Changes to a minibinder against a fly fibrinogen C-terminal domain-containing protein

The target, a fibrinogen C-terminal domain-containing protein from Muscinae: MEAMNRRIEDIWKKLEEVSQKQDEQTTQLQTLKPTTKEVIKPSCQAAAAKEKQNATANSQWTTILRRQDGSVDFYRNWTDYKKGFGNSPNGEFFIGLEKLHELTNSGPTQELTIILRDWDNEERYANFDNFKIGNESEKYKIESLGKYSGNAEDAMTFHLGKPFSTQDRNNGEANSTHCAQTWRGAWWFNNCFHSHLFGPYRQEKDKKSKGINWMQWKGFEYSLKFAEMKIRAKTDKTESKS

The starting design, a 65-residue minibinder: MFKSEKAEKLAEKAGKIFVKLYKKYKKEGRKEELKELIKLYYMIMAVYNGFKGDPEEYAEKVLSQ

A model of the two together, with the target as the first chain:
């Protein structure tokens, strides 16, 4: 604990220096830059168009995870994560790692879309155009993700090649933290995460907590209001036209 | 599992700085500053989560993927 505090403090000082330099630059620039128009333009139109496209013809999105209200306990063992659990199709649920392996390995290449919403109802997405996980003997590791696109930033590539772990099964490297127990969830941990969508659900009053996290958007001390993972055959976008 | 109050507070402050500056540097196309910011945040996350190795080496490996 004392050694951890010293190591964190040393790194914090470097980050604080970056923040202080940026605050000085921001103060100097505040008299020069209007910002409201640039923020409005891309998010409103892109979000609306994206929703309509995803809801229309030939969409065969399969929802594999939903978090929305805390009605389902996601701090579960390996057996539960393998077979799936929760209140499909309209509630909180996880489809199961074995089914997800089948869906990503037995047919066309699957794309993955992740939809996130914060407590201000801002919505972001991340898309990966070649999502595949291994079988149980490979600990359902993420075998591929493909190319990132979206506006949530890429918090998944950090987990590429990493095995899945649950509260009762630490599949991390020999010297790694038991991330599933530490963060009370399950994931393809990499000592531990940039994203963690299977963590505890926190209500709005406790949103500044460890829970459902997407580091590049809200950090690891902000728990999201909504998270959903969906997959679909990739070839629907490119190969259907050629 | 238990962390000191100091480590928790520093991790919380680091997350706020990261999100603020990440958005700014990304919007402004400041790629080198974004890389350094990400590196520092990965180092803090690694140590906070109990990583025992060299956090700078770890963070550089992540950035070079």
């Amino acid at each position: 604990m004392e050694a951890m505090n010293r190591r964190i403090e040393d790194i914090w000082k470097k980050l604080e220096e970056v923040s202080q330099k940026q605050d000085e630059q921001t103060t100097q620039l505040q008299t020069l830059k209007p910002t409201t128009k640039e923020v409005i333009k891309p998010s409103c139109q892109a979000a609306a168009a994206k929703e309509k496209q995803n809801a229309t013809a030939n969409s065969q999105w399969t929802t594999i995870l939903r978090r929305q209200d805390g009605s389902v306990d996601f701090y579960r063992n390996w057996t539960d994560y393998k077979k799936g659990f929760g209140n499909s199709p309209n509630g909180e649920f996880f489809i199961g790692l074995e089914k997800l392996h089948e869906l990503t390995n037995s047919g066309p290449t699957q794309e993955l879309t992740i939809i996130l919403r914060d407590w201000d109802n801002e919505e972001r997405y991340a898309n990966f155009d070649n999502f595949k996980i291994g079988n149980e003997s490979e600990k359902y590791k993420i075998e591929s993700l493909g190319k990132y696109s979206g506006n949530a930033e890429d918090a998944m590539t950090f987990h590429l090649g990493k095995p899945f772990s649950t509260q009762d099964r630490n599949n991390g490297e020999a010297n790694s933290t038991h991330c599933a127990q530490t963060w009370r969830g399950a994931w393809w941990f990499n000592n531990c995460f940039h994203s963690h969508l299977f963590g505890p659900y926190r209500q709005e009053k406790d949103k500044k907590s460890k829970g459902i996290n997407w580091m590049q958007w809200k950090g690891f001390e902000y728990s999201l209001k909504f998270a959903e993972m969906k997959i679909r055959a990739k070839t629907d976008k490119t190969e259907s036209k050629s | 599992m238990f962390k000191s109050e100091k480590a928790e507070k520093l991790a919380e402050k680091a997350g706020k700085i990261f999100v603020k500056l990440y958005k700014k540097y990304k919007k402004e196309g400041r790629k080198e500053e974004l890389k350094e910011l990400i590196k520092l945040y990965y180092m803090i996350m690694a140590v906070y989560n109990g990583f025992k190795g060299d956090p700078e080496e770890y963070a550089e490996k992540v950035l070079s993927q």

The site spanned the target's N-terminal helix, around Ile8, Ile11, Trp12 and Leu15, and a patch including Trp183, His194, Met215 and Phe220. All structures and binding outcomes here were computed, not measured. Each candidate was made from, and compared with, the template, meaning the best design so far.

The first candidate combined A14Q, K27Y and K52Y. Binder Ala14 had packed against target Trp12, Lys27 had paired with target Glu38, and Lys52 had grazed target Arg7. The variant was predicted to lose affinity. It had no reliable pose, though glutamine may have been too bulky beside the tryptophan.

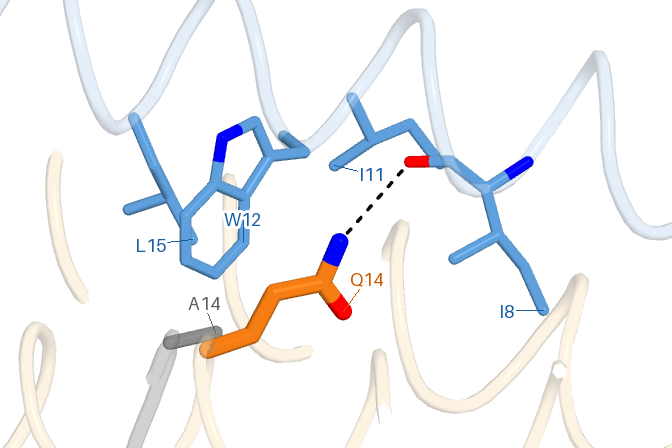
A14Q near target Ile8, Ile11, Trp12 and Leu15, with the old side chain gray, the new one orange and target residues blue. In every panel, a dashed line is a polar contact in that particular model; the text counts only contacts that most of the models share.

A14T and K52V revisited two of those positions, joined by P55N, where the binder's proline had rested on target Ile11. By the model's reckoning this was a weaker binder, and it could not be placed confidently. Both replacements for binder Ala14 were larger and more polar, suggesting a tight, nonpolar spot, although neither was tested alone.

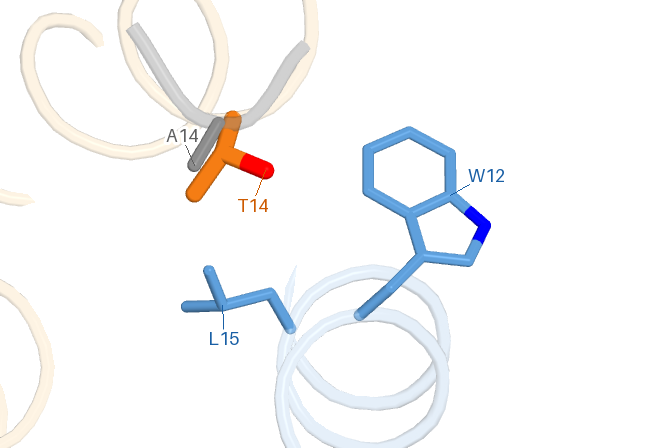
A14T beside target Trp12 and Leu15.

Next came F18L, K20E and L40N. Binder Phe18 had lain against target Met215 and Gln216, Lys20 had formed a salt bridge with target Asp23, and Leu40 had met target Lys14 and Leu15. The set was predicted to reduce affinity, and no dependable pose emerged. Lost hydrophobic packing or an acid facing the aspartate could have been responsible.

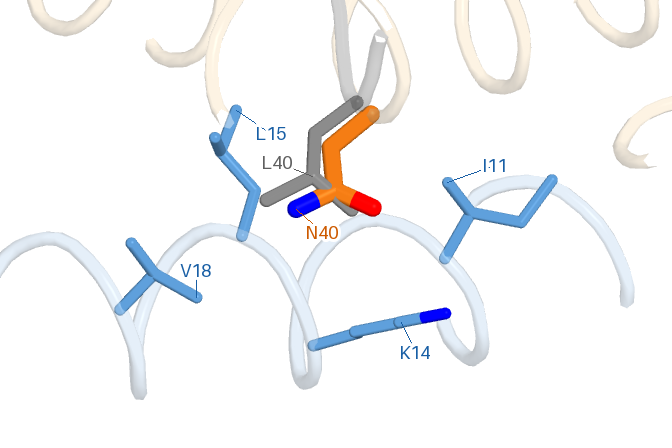
L40N among target Ile11, Lys14, Leu15 and Val18.

K13Y, Y22N and N49I replaced a lysine on target Trp12, a tyrosine hydrogen-bonded to target Glu153, and an asparagine against target Trp183 and Cys192. Predicted binding stayed about the same, and the template stood. Binder Asn22 only brushed the target, but Tyr13 added target Leu15 and Ile49 lay against target Thr177, Thr182 and Trp183, perhaps compensating.

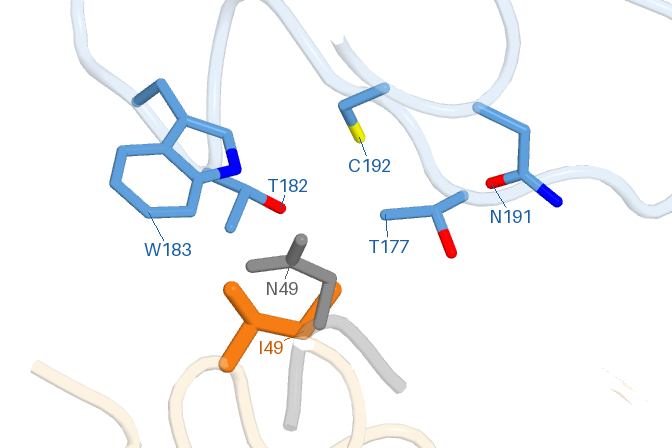
N49I with target Thr177, Thr182, Trp183 and Cys192.

F2E, I38F and K52E altered residues that had done little: binder Phe2 and Lys52 had skimmed target Met1 and Arg7, respectively, and Ile38 had no lasting contact. Relative to the template, they strengthened the modelled association, and all were carried forward. Binder Phe38 packed against target His194 and Met215, while Glu12 gained a salt bridge to target Lys208. The glutamates introduced remained peripheral, so the larger ring's reach was the likeliest explanation.

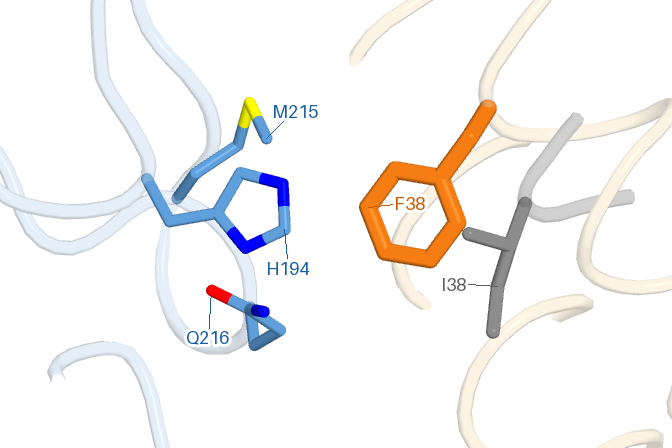
I38F beside target His194, Met215 and Gln216.

A11L and E52Q followed, at an alanine just touching target Phe220 and Glu221 and a glutamate just touching target Arg7. All told, the variant was expected to bind more weakly. Neither new side chain made firm contact, and a salt bridge from binder Glu8 to target Lys210 replaced that from binder Glu12 to target Lys208. The contacts gave no clear cause.

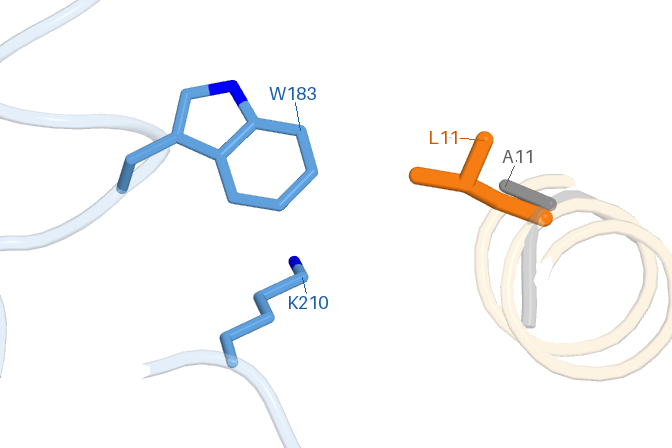
A11L near target Trp183 and Lys210, with the old binder laid onto the new pose.

Another candidate carried E8R, K24Y and K26V. Binder Glu8 had by then no stable contact, Lys24 had leaned on target Gln22, and Lys26 had paired with target Glu153. It was predicted to lose a great deal of affinity. Binder Tyr24 kept its contact, but Val26 lost the salt bridge and Arg8 grazed target Lys208 and Glu221. Poorer charge matching may have contributed.

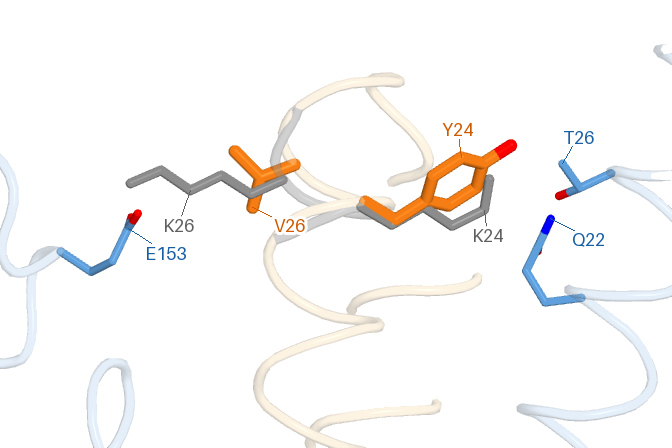
K24Y and K26V with target Gln22, Thr26 and Glu153.

S4M, L10N and Q65Y replaced a serine hydrogen-bonded to target Asn5, a leucine against target Ile8, Glu9 and Trp12, and a glutamine with only fleeting contacts. The model reckoned this about as good a binder as the template, which stayed. Binder Met4 disengaged and Asn10 kept only the tryptophan, while Tyr65 hydrogen-bonded to target Glu173 and packed against target Asn190, possibly offsetting those losses.

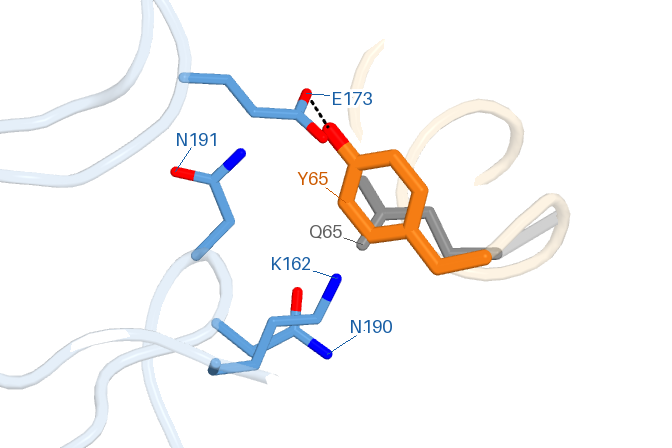
Q65Y near target Lys162, Glu173, Asn190 and Asn191.

Then came I17V, M45F and G53I. Binder Ile17 had touched target Leu15 and Ser19, Met45 had sat against target Trp183, Met215 and Phe220, and the Gly53 backbone had hydrogen-bonded to target Arg7. The combination was predicted to enhance affinity greatly and became the template. Binder Val17 added target Trp12, Ile53 made no lasting contact, and Phe45 nestled among target Trp183, Phe193 and Phe220. A rigid ring plausibly suited that aromatic cluster better than methionine, though no variant isolated it.

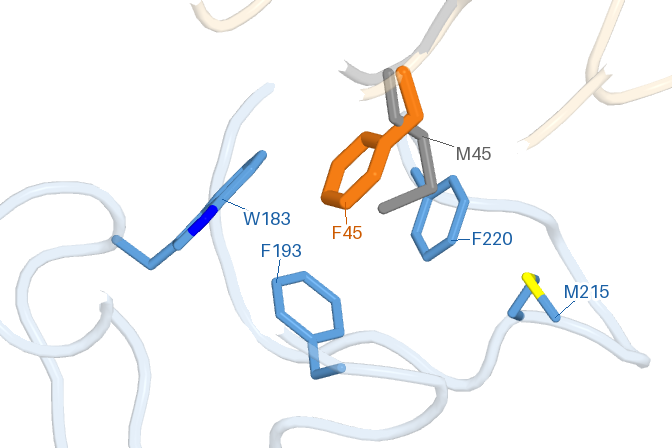
M45F among target Trp183, Phe193, Met215 and Phe220.

L21F, F38H and Y42H were tried together. Binder Leu21 had packed against target Ser19 and Gln22, Phe38 against target His194, and Tyr42 had grazed target Phe158 and His194. Predicted binding fell sharply, with no trustworthy pose. The smaller, more polar histidines may have covered this surface poorly, or the phenylalanine may have crowded the target helix.

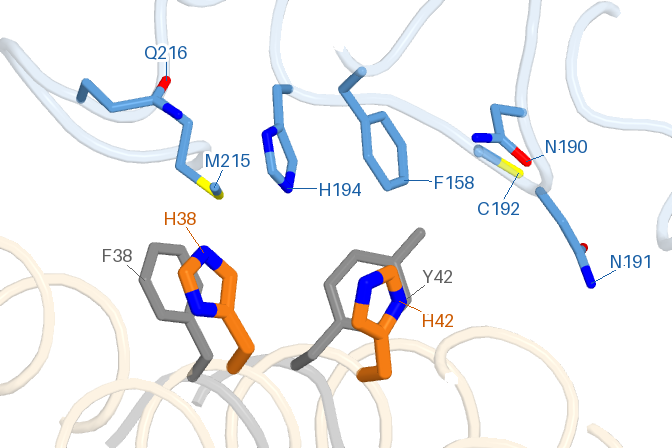
Y42H and F38H near target Phe158, Asn191, His194 and Met215.

Y22R and N49D replaced a tyrosine against target Glu153 and Gln216 and an asparagine against target Trp183. Relative to the template, they greatly weakened the modelled association, leaving the pose uncertain. Asparagine at binder position 22 and isoleucine at 49 had been tolerated earlier, so added charge, perhaps especially beside the tryptophan, was a plausible cause.

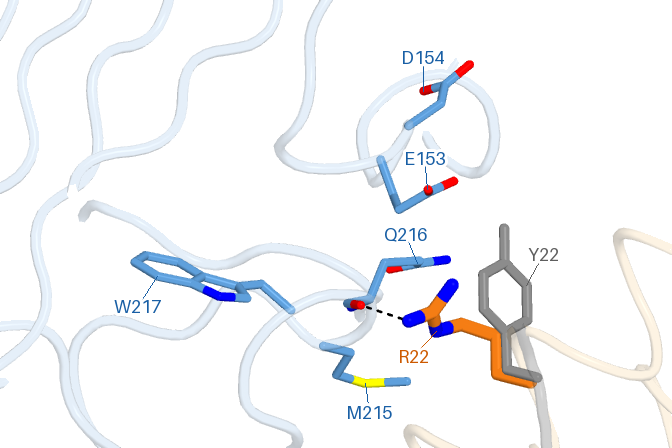
Y22R near target Glu153, Asp154, Gln216 and Trp217.

M43Q and Q65I changed a methionine on target Ile11 and a terminal glutamine with no persistent contact. All told, this variant was expected to bind more strongly, and it became the template. Binder Gln43 kept the methionine's contact, Ile65 settled against target Thr157, and Phe51 gained target Trp183 and Cys192. The added packing probably helped, but credit could not be divided between the changes.

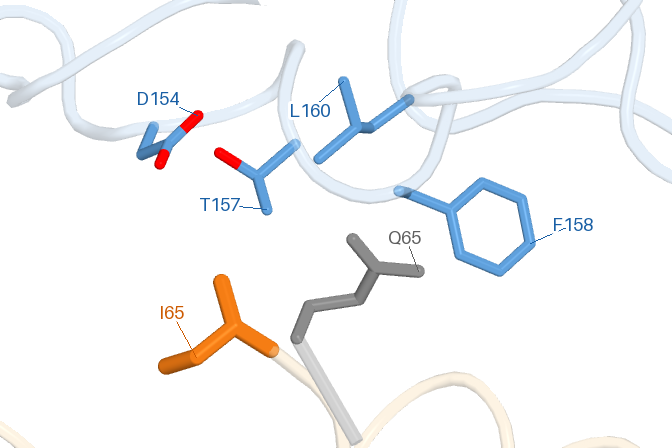
Q65I near target Asp154, Thr157, Phe158 and Leu160.

K20A and Y48H replaced a lysine skimming target Ser19 and a tyrosine that had packed against target Ile8 and hydrogen-bonded to target Glu221. The variant was predicted to keep roughly the template's affinity and was not adopted. Binder Ala20 made no steady contact, and His48 retained only the isoleucine, suggesting that the hydrogen bond was dispensable.

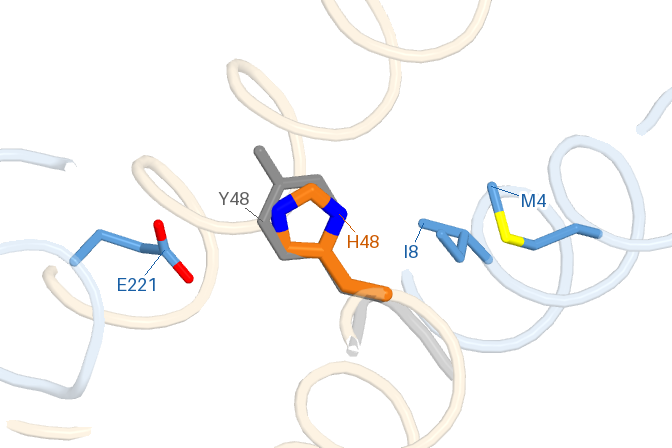
Y48H with target Met4, Ile8 and Glu221.

E2F, K13F and Y41V came next. Binder Glu2 had grazed target Met1, and Lys13 had lain on target Trp12. Binder Tyr41 had covered target Met215, Gly219 and Phe220, hydrogen-bonding to the Phe220 backbone. By the model's reckoning this was a far weaker binder, without a credible pose. The starting design had carried Phe2, and an aromatic at binder position 13 had been tolerated, so suspicion fell on Val41, which lacked the tyrosine's reach and hydroxyl.

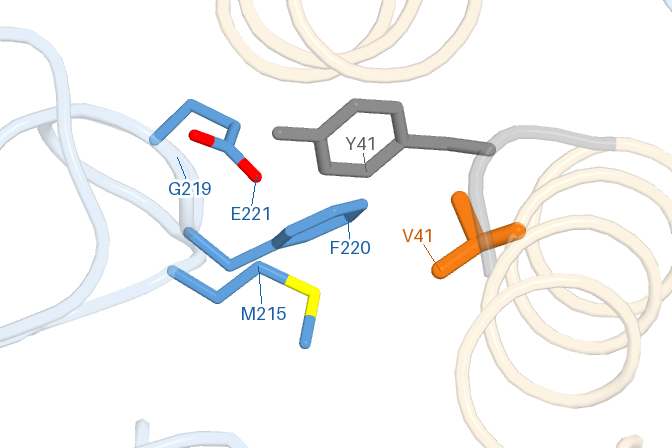
Y41V beside target Met215, Gly219, Phe220 and Glu221.

Y58Q and I65Y replaced a tyrosine that had packed against target Phe158 and hydrogen-bonded to target His194, and an isoleucine on target Thr157. The pair was predicted to reduce affinity severely. Binder Gln58 exchanged both contacts for a hydrogen bond to the target Asn191 backbone, Tyr65 kept the threonine and bonded to the histidine, and Glu52 lost a salt bridge with target Arg7. Since Tyr65 had been tolerated on an earlier template, losing the ring at 58 seemed the likelier cause.

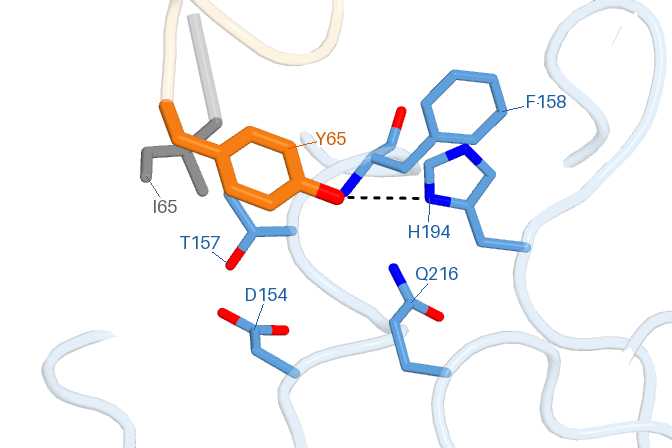
I65Y near target Thr157, Phe158, His194 and Gln216.

L10F, K24F and K61T were also combined. Binder Leu10 had touched target Ile8, Glu9 and Trp12, Lys24 had brushed target Gln22 and Thr26, and Lys61 had lain on target Phe158 and hydrogen-bonded to target Asn190. Predicted binding was essentially unchanged, and the template remained. Binder Phe10 kept the leucine's partners and Phe24 packed against the glutamine, perhaps making up for Thr61 losing the asparagine.

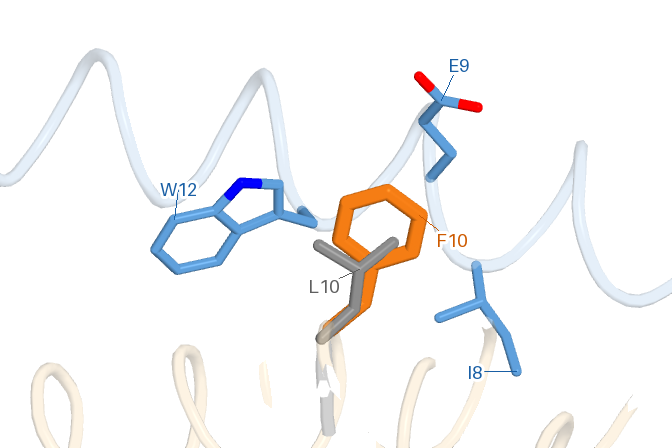
L10F against target Ile8, Glu9 and Trp12.

The best design overall carried F2E, I17V, I38F, M43Q, M45F, K52E, G53I and Q65I. It was predicted to bind far more strongly than the start, with a confidently modelled interface.

Its sequence: MEKSEKAEKLAEKAGKVFVKLYKKYKKEGRKEELKELFKLYYQIFAVYNGFEIDPEEYAEKVLSI

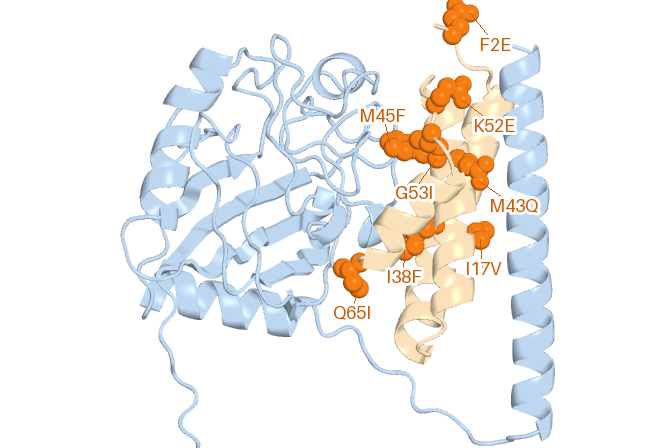
The final complex, with the target pale blue, the binder pale orange and side chains differing from the start as orange spheres.

With the caveat that no change was tested alone, the predictions favored an aromatic binder face: Phe45 among target Trp183, Phe193 and Phe220, Phe38 against target His194 and Met215, Tyr41 along target Gly219 and Phe220, and Tyr58 on target Phe158. Along the target's N-terminal helix they favored a small residue at binder position 14 and aliphatic ones at 17 and 40. At the edges, the preferred design had binder Glu52 pairing with target Arg7, Glu12 with target Lys208, and Ile65 resting on target Thr157.

Binder positions 10 and 48 appeared more forgiving. The predictions argued against enlarging binder Ala14, swapping the rings at 38, 41, 42 or 58 for smaller side chains, and introducing charge at 22 or 49.